Client: A phenylalanine on one of the target's loops sits among several nanobody side chains. The target is a gamma-butyrobetaine hydroxylase-like N-terminal domain-containing protein from Bacillota.

Target sequence: MKKLQINIDKEATRAYRLKYEQQCSCAYCRNYNKTFKMKYPQTSKLLTELGLDTDYPLEIMPFQFDHRSNEKEYLSFYPVKGTLDEHEINLVSEELAIHIFKGSHEKNPCPNPQMEEPYILIGISGIRLPWVLDEDPE

Starting nanobody: EVQLVESGGGQVETGGSLRLSCQASGSLSGLVKVAWFRQRPGKEREFVATIEIADDYTTYGSSVKGRFTISRDNAKSTVYLQMNSLKPEDTAVYYCYAESKVYFSWGQGTQVTVSS

Predicted structure:
């Protein structure tokens, strides 16, 4: 990831993940975890460099299943302990739109990560993943 | 960056109808898709409907299919959600979402309350 005028506490970011004893087990979360890293390896590397584990997002929001391509669409959010010099940063990686912005306990639409401010949220849109489970994608 | 403002929420009785509006600050033609999500009390946000801007391909969540219709008016830079045959389970804050190839944005939400 290009240096983006952000100050990251990588170890605190990892510690956020360790607060969760179980991953989400719903079908769309399981499909995401089986396929995201393989389809989006450069984006996964960027997230890992921030201290994140891609299998532990703050939120995964499934969109529709696209019957034309047999892909499930997603929007995901990850929290990072740190500060951002800019108001927000927008990037493109592997055709994904990546929106980096200051986290706020009072702003929707993101859940509260139970992480003391200041923190950063990473939103990733345009995610399209093959459906690899023997379950209904809808 | 596009800004989104929802309107049209309110209180309605079971079996009633409402139309939500999502007005974008710029032309819809730069977007890939516009969608509606909702958050019911105590629940995570859930997908309601989407419209792809290039070809008007629409998709609906299973709980609303056949009752809700998403549409748009390019001249007004507005996307609509027509909600028919409303049920108490449809009570939620409804959020508009828009996505381009480089950016996405959320509205602040509009409350819909369906009474028995």
């Amino acid at each position: 990831m290009k240096k983006l005028q952000i100050n990251i506490d990588k170890e605190a970011t990892r510690a956020y993940r360790l607060k969760y004893e179980q991953q989400c087990s719903c079908a769309y979360c399981r499909n995401y975890n089986k396929t995201f890293k393989m389809k989006y390896p450069q984006t996964s590397k960027l997230l890992t460099e921030l201290g994140l584990d891609t299998d532990y997002p703050l939120e995964i929001m499934p969109f529709q299943f696209d019957h034309r391509s047999n892909e499930k669409e997603y929007l995901s959010f990850y929290p990072v302990k740190g500060t951002l010099d800019e108001h927000e940063i927008n990037l493109v990686s592997e055709e994904l739109a990546i929106h980096i912005f200051k986290g706020s306990h009072e702003k929707n639409p993101c859940p509260n990560p139970q992480m003391e401010e200041p923190y950063i949220l990473i939103g990733i849109s345009g995610i399209r993943l093959p459906w690899v489970l023997d379950e209904d994608p809808e | 960056e596009v800004q989104l403002v929802e309107s049209g929420g309110g209180q309605v009785e079971t079996g009633g109808s409402l139309r939500l509006s999502c007005q974008a600050s710029g032309s819809l033609s730069g977007l890939v898709k516009v969608a509606w999500f909702r958050q019911r009390p105590g629940k995570e946000r859930e997908f309601v409907a989407t419209i792809e801007i290039a070809d008007d391909y629409t998709t609906y969540g299973s709980s609303v299919k056949g009752r809700f219709t998403i549409s748009r008016d390019n001249a007004k830079s507005t996307v609509y959600l027509q909600m028919n045959s409303l049920k108490p389970e449809d009570t939620a804050v409804y959020y508009c979402y828009a996505e381009s190839k480089v950016y996405f944005s959320w509205g602040q939400g509009t409350q819909v309350t369906v009474s028995s």

What surrounds that residue?

Consultant: Numbering each chain sequentially, with no antibody scheme, it is the target's F63, met by the binder's K33, F37, F47 and Y97. The target's L75 and F77 lie on neighbouring strands, and R68 sits further along the F63 loop. All structures and outcomes here are model predictions, untested by experiment.

Client: Each step is compared with the parent sequence, the best design so far. What happens to binding with Y97V?

Consultant: It likely stays put. In CDR3, Y97 rests against the target's F63 and L75, whereas valine only grazes L75. The binder's A35, F37 and Y95 pick up contacts, which may compensate. The parent keeps tyrosine.

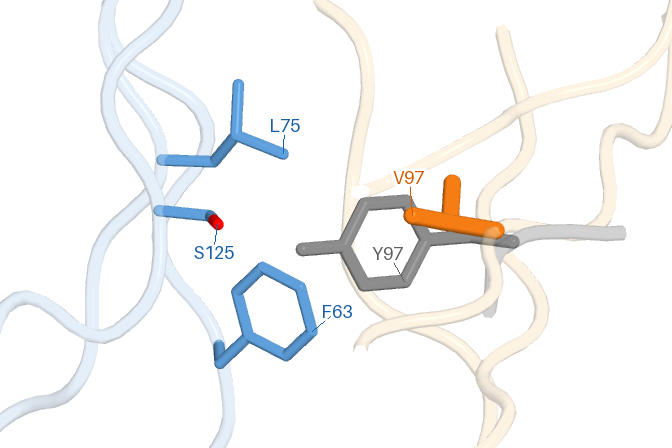
Y97V near the target's F63, L75 and S125, with the old side chain gray, the new one orange and target residues blue. Each close-up shows one of several predicted models, with close polar atoms joined by dashes; the discussion ignores those that don't recur across predictions.

Client: How does binding shift, if at all, with Y57W?

Consultant: No real shift is predicted. This CDR2 tyrosine lies against the target's R68. Tryptophan preserves that contact, as suits a broad ring beside arginine, and also reaches Q64 and D66. The extra reach brings no clear benefit, so Y57 stays.

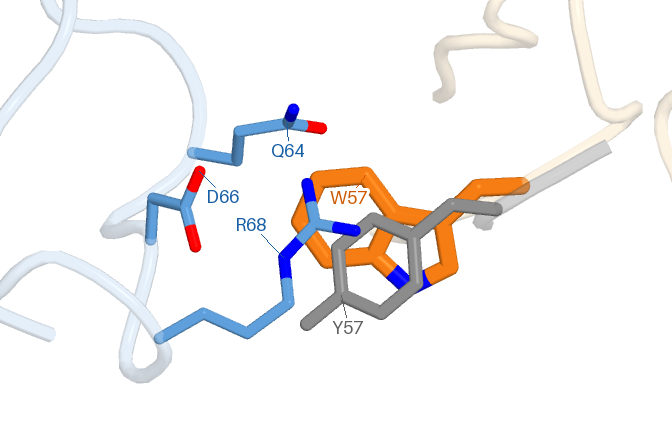
Y57W with the target's Q64, D66 and R68.

Client: What's the verdict on Y57F with F104L?

Consultant: Unfavourable, with weaker predicted binding. F57 has no stable hold on the target's R68. In CDR3, F104 covers the target's L75, F77, H99 and G123 to S125, but leucine retains only F77 and H99. Either loss could be responsible.

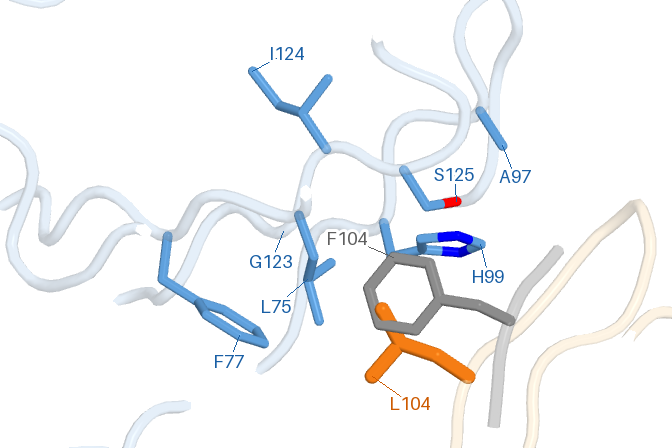
F104L beside the target's L75, F77, H99 and G123 to S125.

Client: Where does F104M stand relative to the parent sequence?

Consultant: Ahead, by prediction, and it becomes the parent. Methionine keeps the target's L75, F77 and G123 to S125, dropping only H99. No contact is added, but a flexible nonpolar chain may fit these strands more comfortably than a rigid ring.

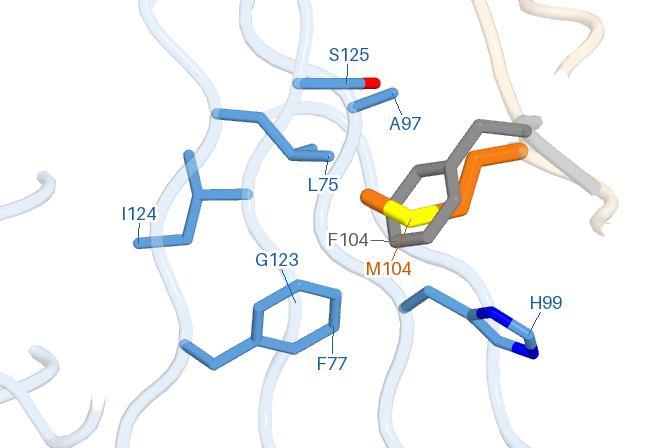
F104M beside the target's L75, F77, H99 and G123 to S125.

Client: What happens to binding in the D55Y variant?

Consultant: It likely goes down sharply. D55, in CDR2, forms a salt bridge with the target's R68. Tyrosine lacks the negative charge and finds no lasting contact, which suggests the charge pairing matters.

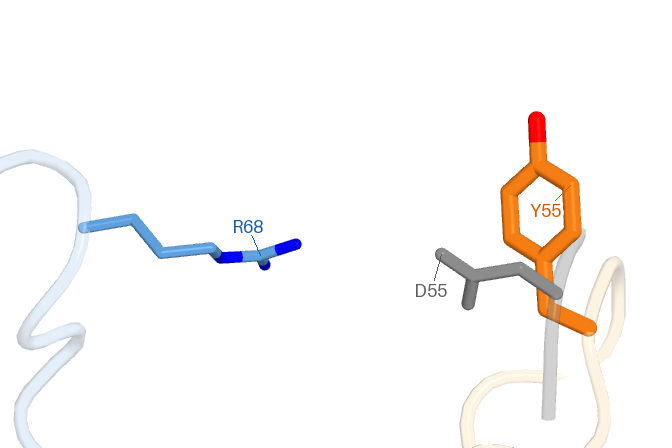
D55Y and the target's R68.

Client: Does binding shift with Y57A and T59S together?

Consultant: It is predicted to shift downward. In CDR2, serine touches the target's Q64 just as threonine does, but alanine cannot reach R68. The binder's E52 and D55 also lose their salt bridges to R68. Perhaps the ring helps position that arginine, though this pair does not isolate its role.

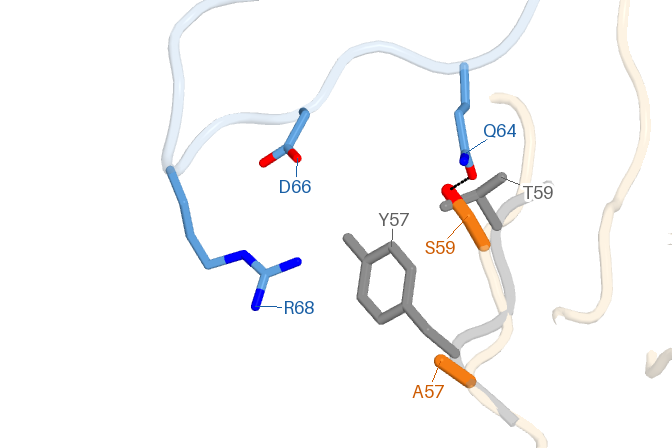
Y57A and T59S with the target's Q64, D66 and R68.

Client: What's the verdict on V34I with T59S?

Consultant: Favourable: predicted binding improves, and both mutations carry forward. Position 34, in CDR1, makes no consistent target contact with either residue, and S59 still meets the target's Q64. In the framework, E44 gains the target's P111, while R45 loses a hydrogen bond to P109 and W106 leaves that proline. These contacts don't explain the gain, and neither mutation can take sole credit.

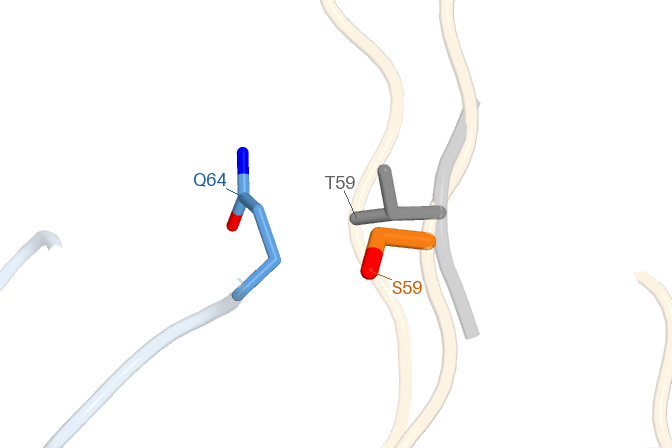
T59S next to the target's Q64.

Client: Where does M104L stand against this new parent?

Consultant: Far behind, in the predictions. Leucine merely brushes the target's L75, H99 and S125, giving up methionine's hold on F77, G123 and I124. The binder's V102 also leaves the target's V92. Both side chains are hydrophobic, so leucine's shorter, branched shape is the likely problem.

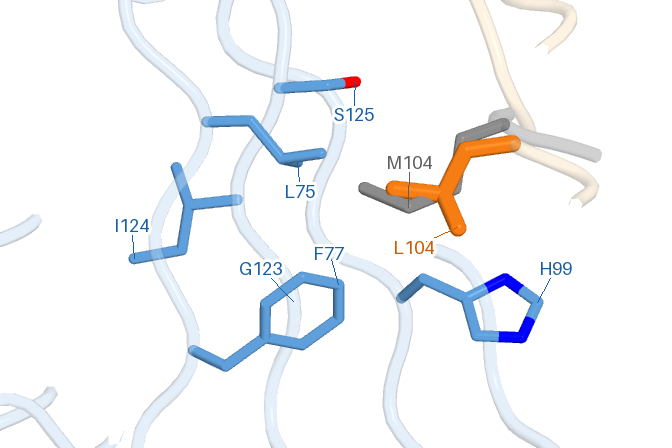
M104L with the target's L75, F77, H99 and G123 to S125.

Client: What happens to binding with V32T and V102T?

Consultant: It likely drops. Position 32, in CDR1, has no regular target contact before or after. In CDR3, V102 sits against the target's V92, while threonine only skims N90, V92 and A97. Replacing a methyl with a hydroxyl may spoil that nonpolar contact, although V32T could contribute too.

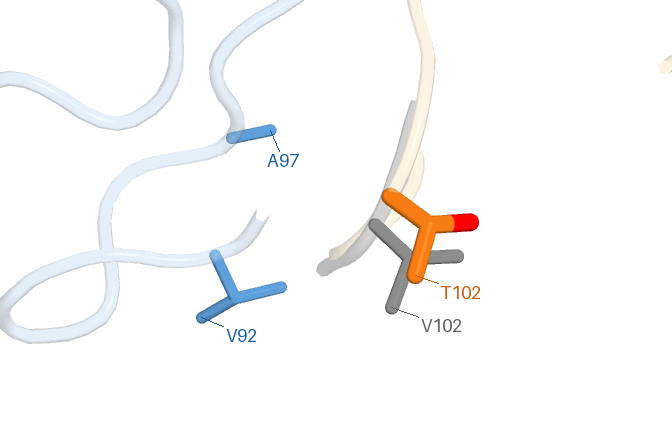
V102T near the target's V92 and A97.

Client: Which way does binding shift, if at all, with E99Q?

Consultant: Upward, as modelled, so Q99 joins the parent. This CDR3 residue keeps its contact with the target's S125 and adds a hydrogen bond to E73. The amide can donate a hydrogen bond to that carboxylate, which a charged glutamate cannot. The binder's E52 also stops crowding the like charge of E73, while S59 slips off Q64.

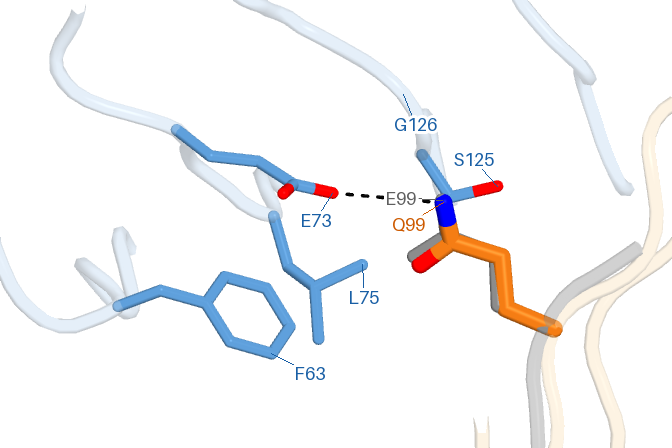
E99Q with the target's F63, E73, L75, S125 and G126.

Client: What's the verdict on Y57I with Y103I?

Consultant: Strongly unfavourable, with much weaker predicted binding. I57 loses the contact with the target's R68. In CDR3, Y103 only grazes the target's N90 and A97, and isoleucine grazes N90 alone. The larger contact change is at 57, but the two effects cannot be separated.

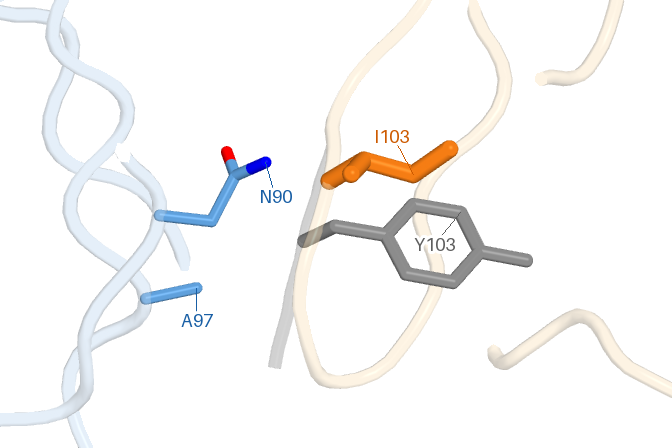
Y103I near the target's N90 and A97.

Client: Where does D55K stand relative to the parent?

Consultant: It is expected to fall far behind. The salt bridge to the target's R68 goes, and lysine finds no replacement partner. A positive charge suits an arginine neighbour poorly, but neutral tyrosine also fares badly here, so losing the acid may be explanation enough.

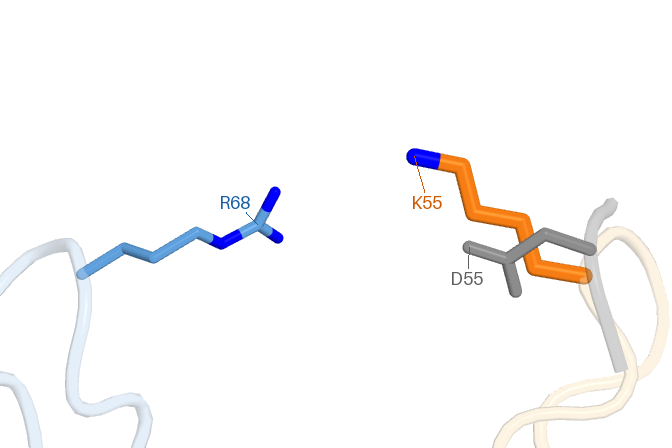
D55K and the target's R68.

Client: What happens to binding with Q99T?

Consultant: It likely falls steeply. Threonine forms a hydrogen bond with the target's S125 but loses the one to E73, and the binder's E52 is again close to that acid. Polarity alone seems insufficient; glutamine probably supplies the necessary reach.

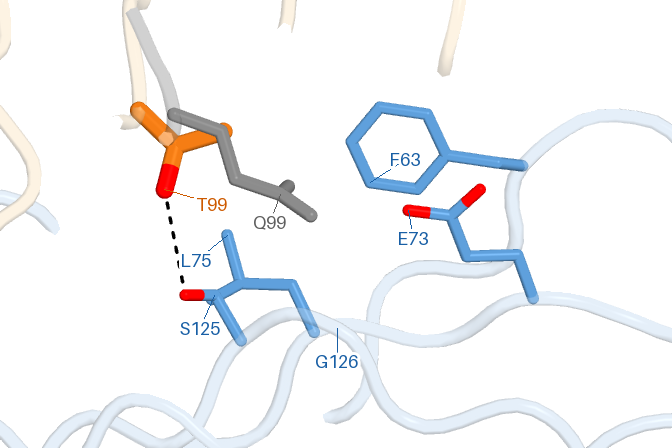
Q99T with the target's F63, E73, L75, S125 and G126.

Client: How does binding shift, if at all, with Y97R?

Consultant: Far downward in the predictions, which yield no reliable bound arrangement, so there are no new contacts to describe. Y97 lies against the target's nonpolar F63 and L75. Since valine is tolerated, burying a charge there is a likelier culprit than losing the ring.

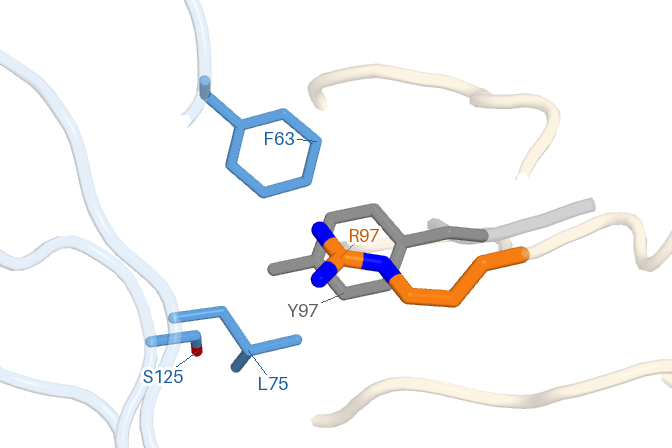
Y97R with the target's F63, L75 and S125.

Client: What's the verdict on Q99E with M104Q?

Consultant: Unfavourable: computed binding weakens. E99 gives up the hydrogen bond to the target's E73. Q104 makes hydrogen bonds to the target's S125 and the backbone of A97 and G123, but leaves F77 and I124. Because Q99E undoes an earlier gain, the effect of M104Q itself remains uncertain.

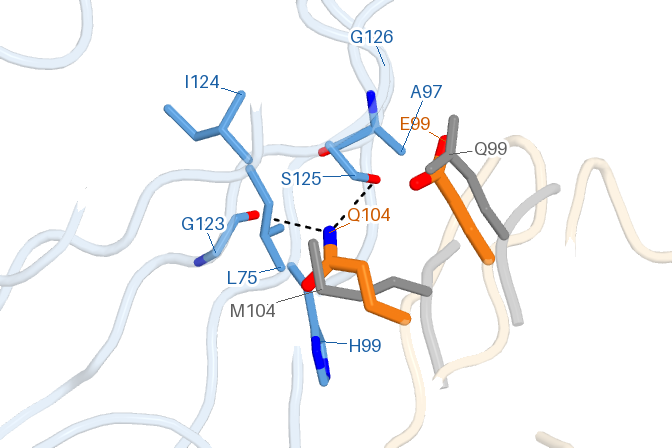
Q99E and M104Q with the target's L75, A97, H99 and G123 to G126.

Client: Where does Y57R stand against the parent?

Consultant: Far behind, as modelled. Arginine abandons the contact with the target's R68 and only brushes D66. The binder's E52 and D55 both lose their bridges to R68, perhaps because a second positive charge displaces it or competes for those acids.

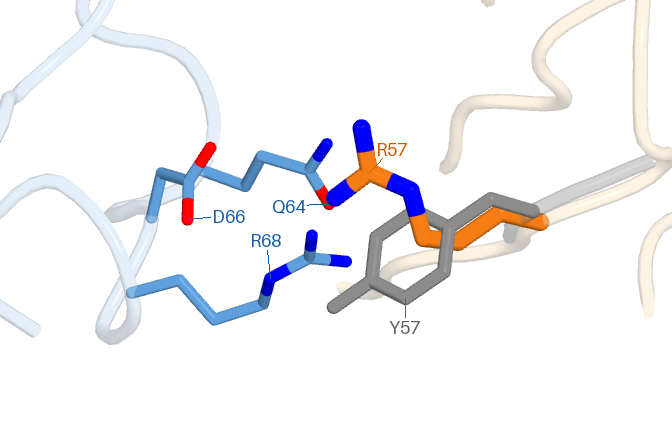
Y57R with the target's Q64, D66 and R68.

Client: What happens to binding with M104K?

Consultant: It likely goes down a long way. Lysine still touches the target's F77 and donates a hydrogen bond to the G123 backbone, but loses I124 and S125, and the binder's V102 comes off V92. Lysine is unbranched like methionine, yet that bond probably cannot repay the cost of bringing a charge onto a largely nonpolar patch.

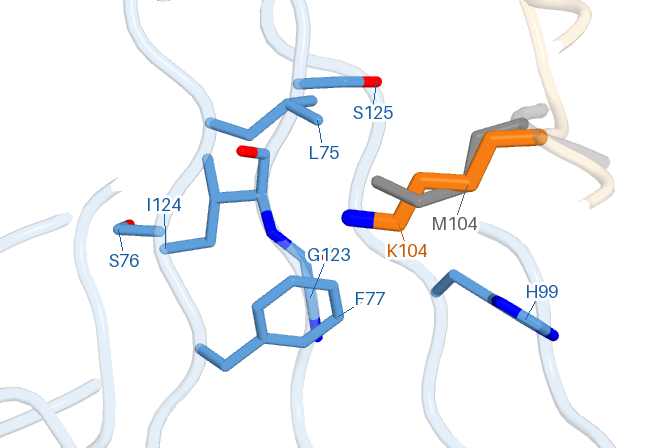
M104K with the target's L75 to F77, H99 and G123 to S125.

Client: Does binding shift with Y57T?

Consultant: A large downward shift is predicted. Threonine keeps no hold on the target's R68, and the bridge from the binder's E52 to R68 disappears too. A hydroxyl on a short side chain apparently cannot stand in for tyrosine's broad face.

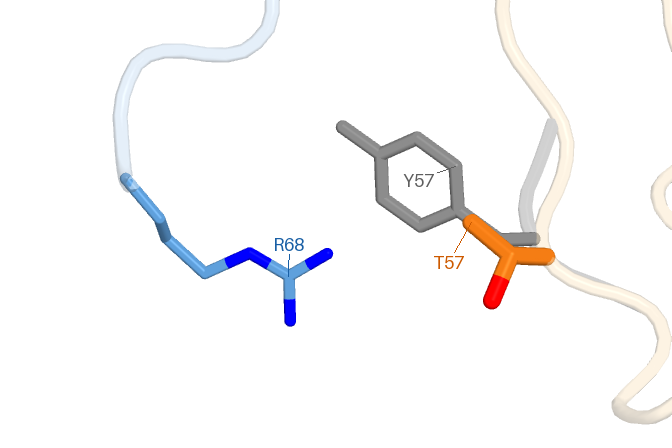
Y57T and the target's R68.

Client: Which design is best overall?

Consultant: The one carrying V34I, T59S, E99Q and F104M. It is predicted to bind far better than the start, with a confidently modelled interface.

Final sequence: EVQLVESGGGQVETGGSLRLSCQASGSLSGLVKIAWFRQRPGKEREFVATIEIADDYTSYGSSVKGRFTISRDNAKSTVYLQMNSLKPEDTAVYYCYAQSKVYMSWGQGTQVTVSS

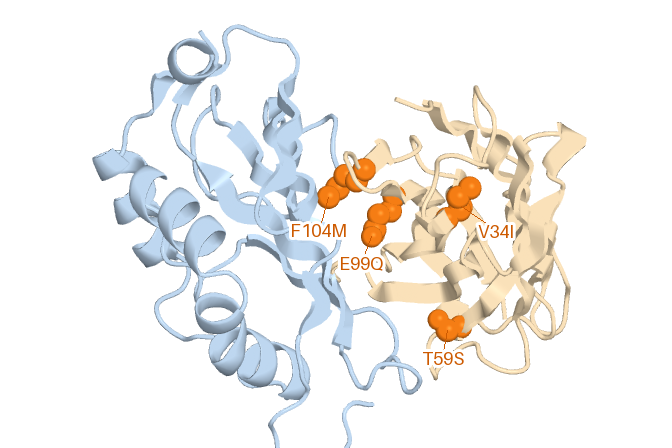
The final complex, with the target pale blue, the binder pale orange and side chains that differ from the start as orange spheres.

Client: What does this target want from a binder?

Consultant: The predictions favor nonpolar cover for the target's M61, F63 and L75, supplied by the binder's F37, F47, Y97 and W106. Position 97 accepts tyrosine or valine, but not arginine. Over the target's F77 and G123 to S125, they favor methionine at 104, ahead of phenylalanine and far ahead of leucine or lysine. Valine at 102 seems to suit the target's V92.

Around that core, they favor matched polar partners. The target's E73 takes a salt bridge from K33 and a hydrogen bond from Q99, where glutamate and threonine do worse. The target's E59 pairs with R45, though no step probes that bridge. The target's R68 is best served by the acids E52 and D55, with tyrosine or tryptophan at 57; even phenylalanine loses that contact, albeit in a double mutant.

The things to avoid, on these predictions, are removing the acid at 55, putting a small side chain at 57, and placing a positive charge beside R68 or on the nonpolar patches.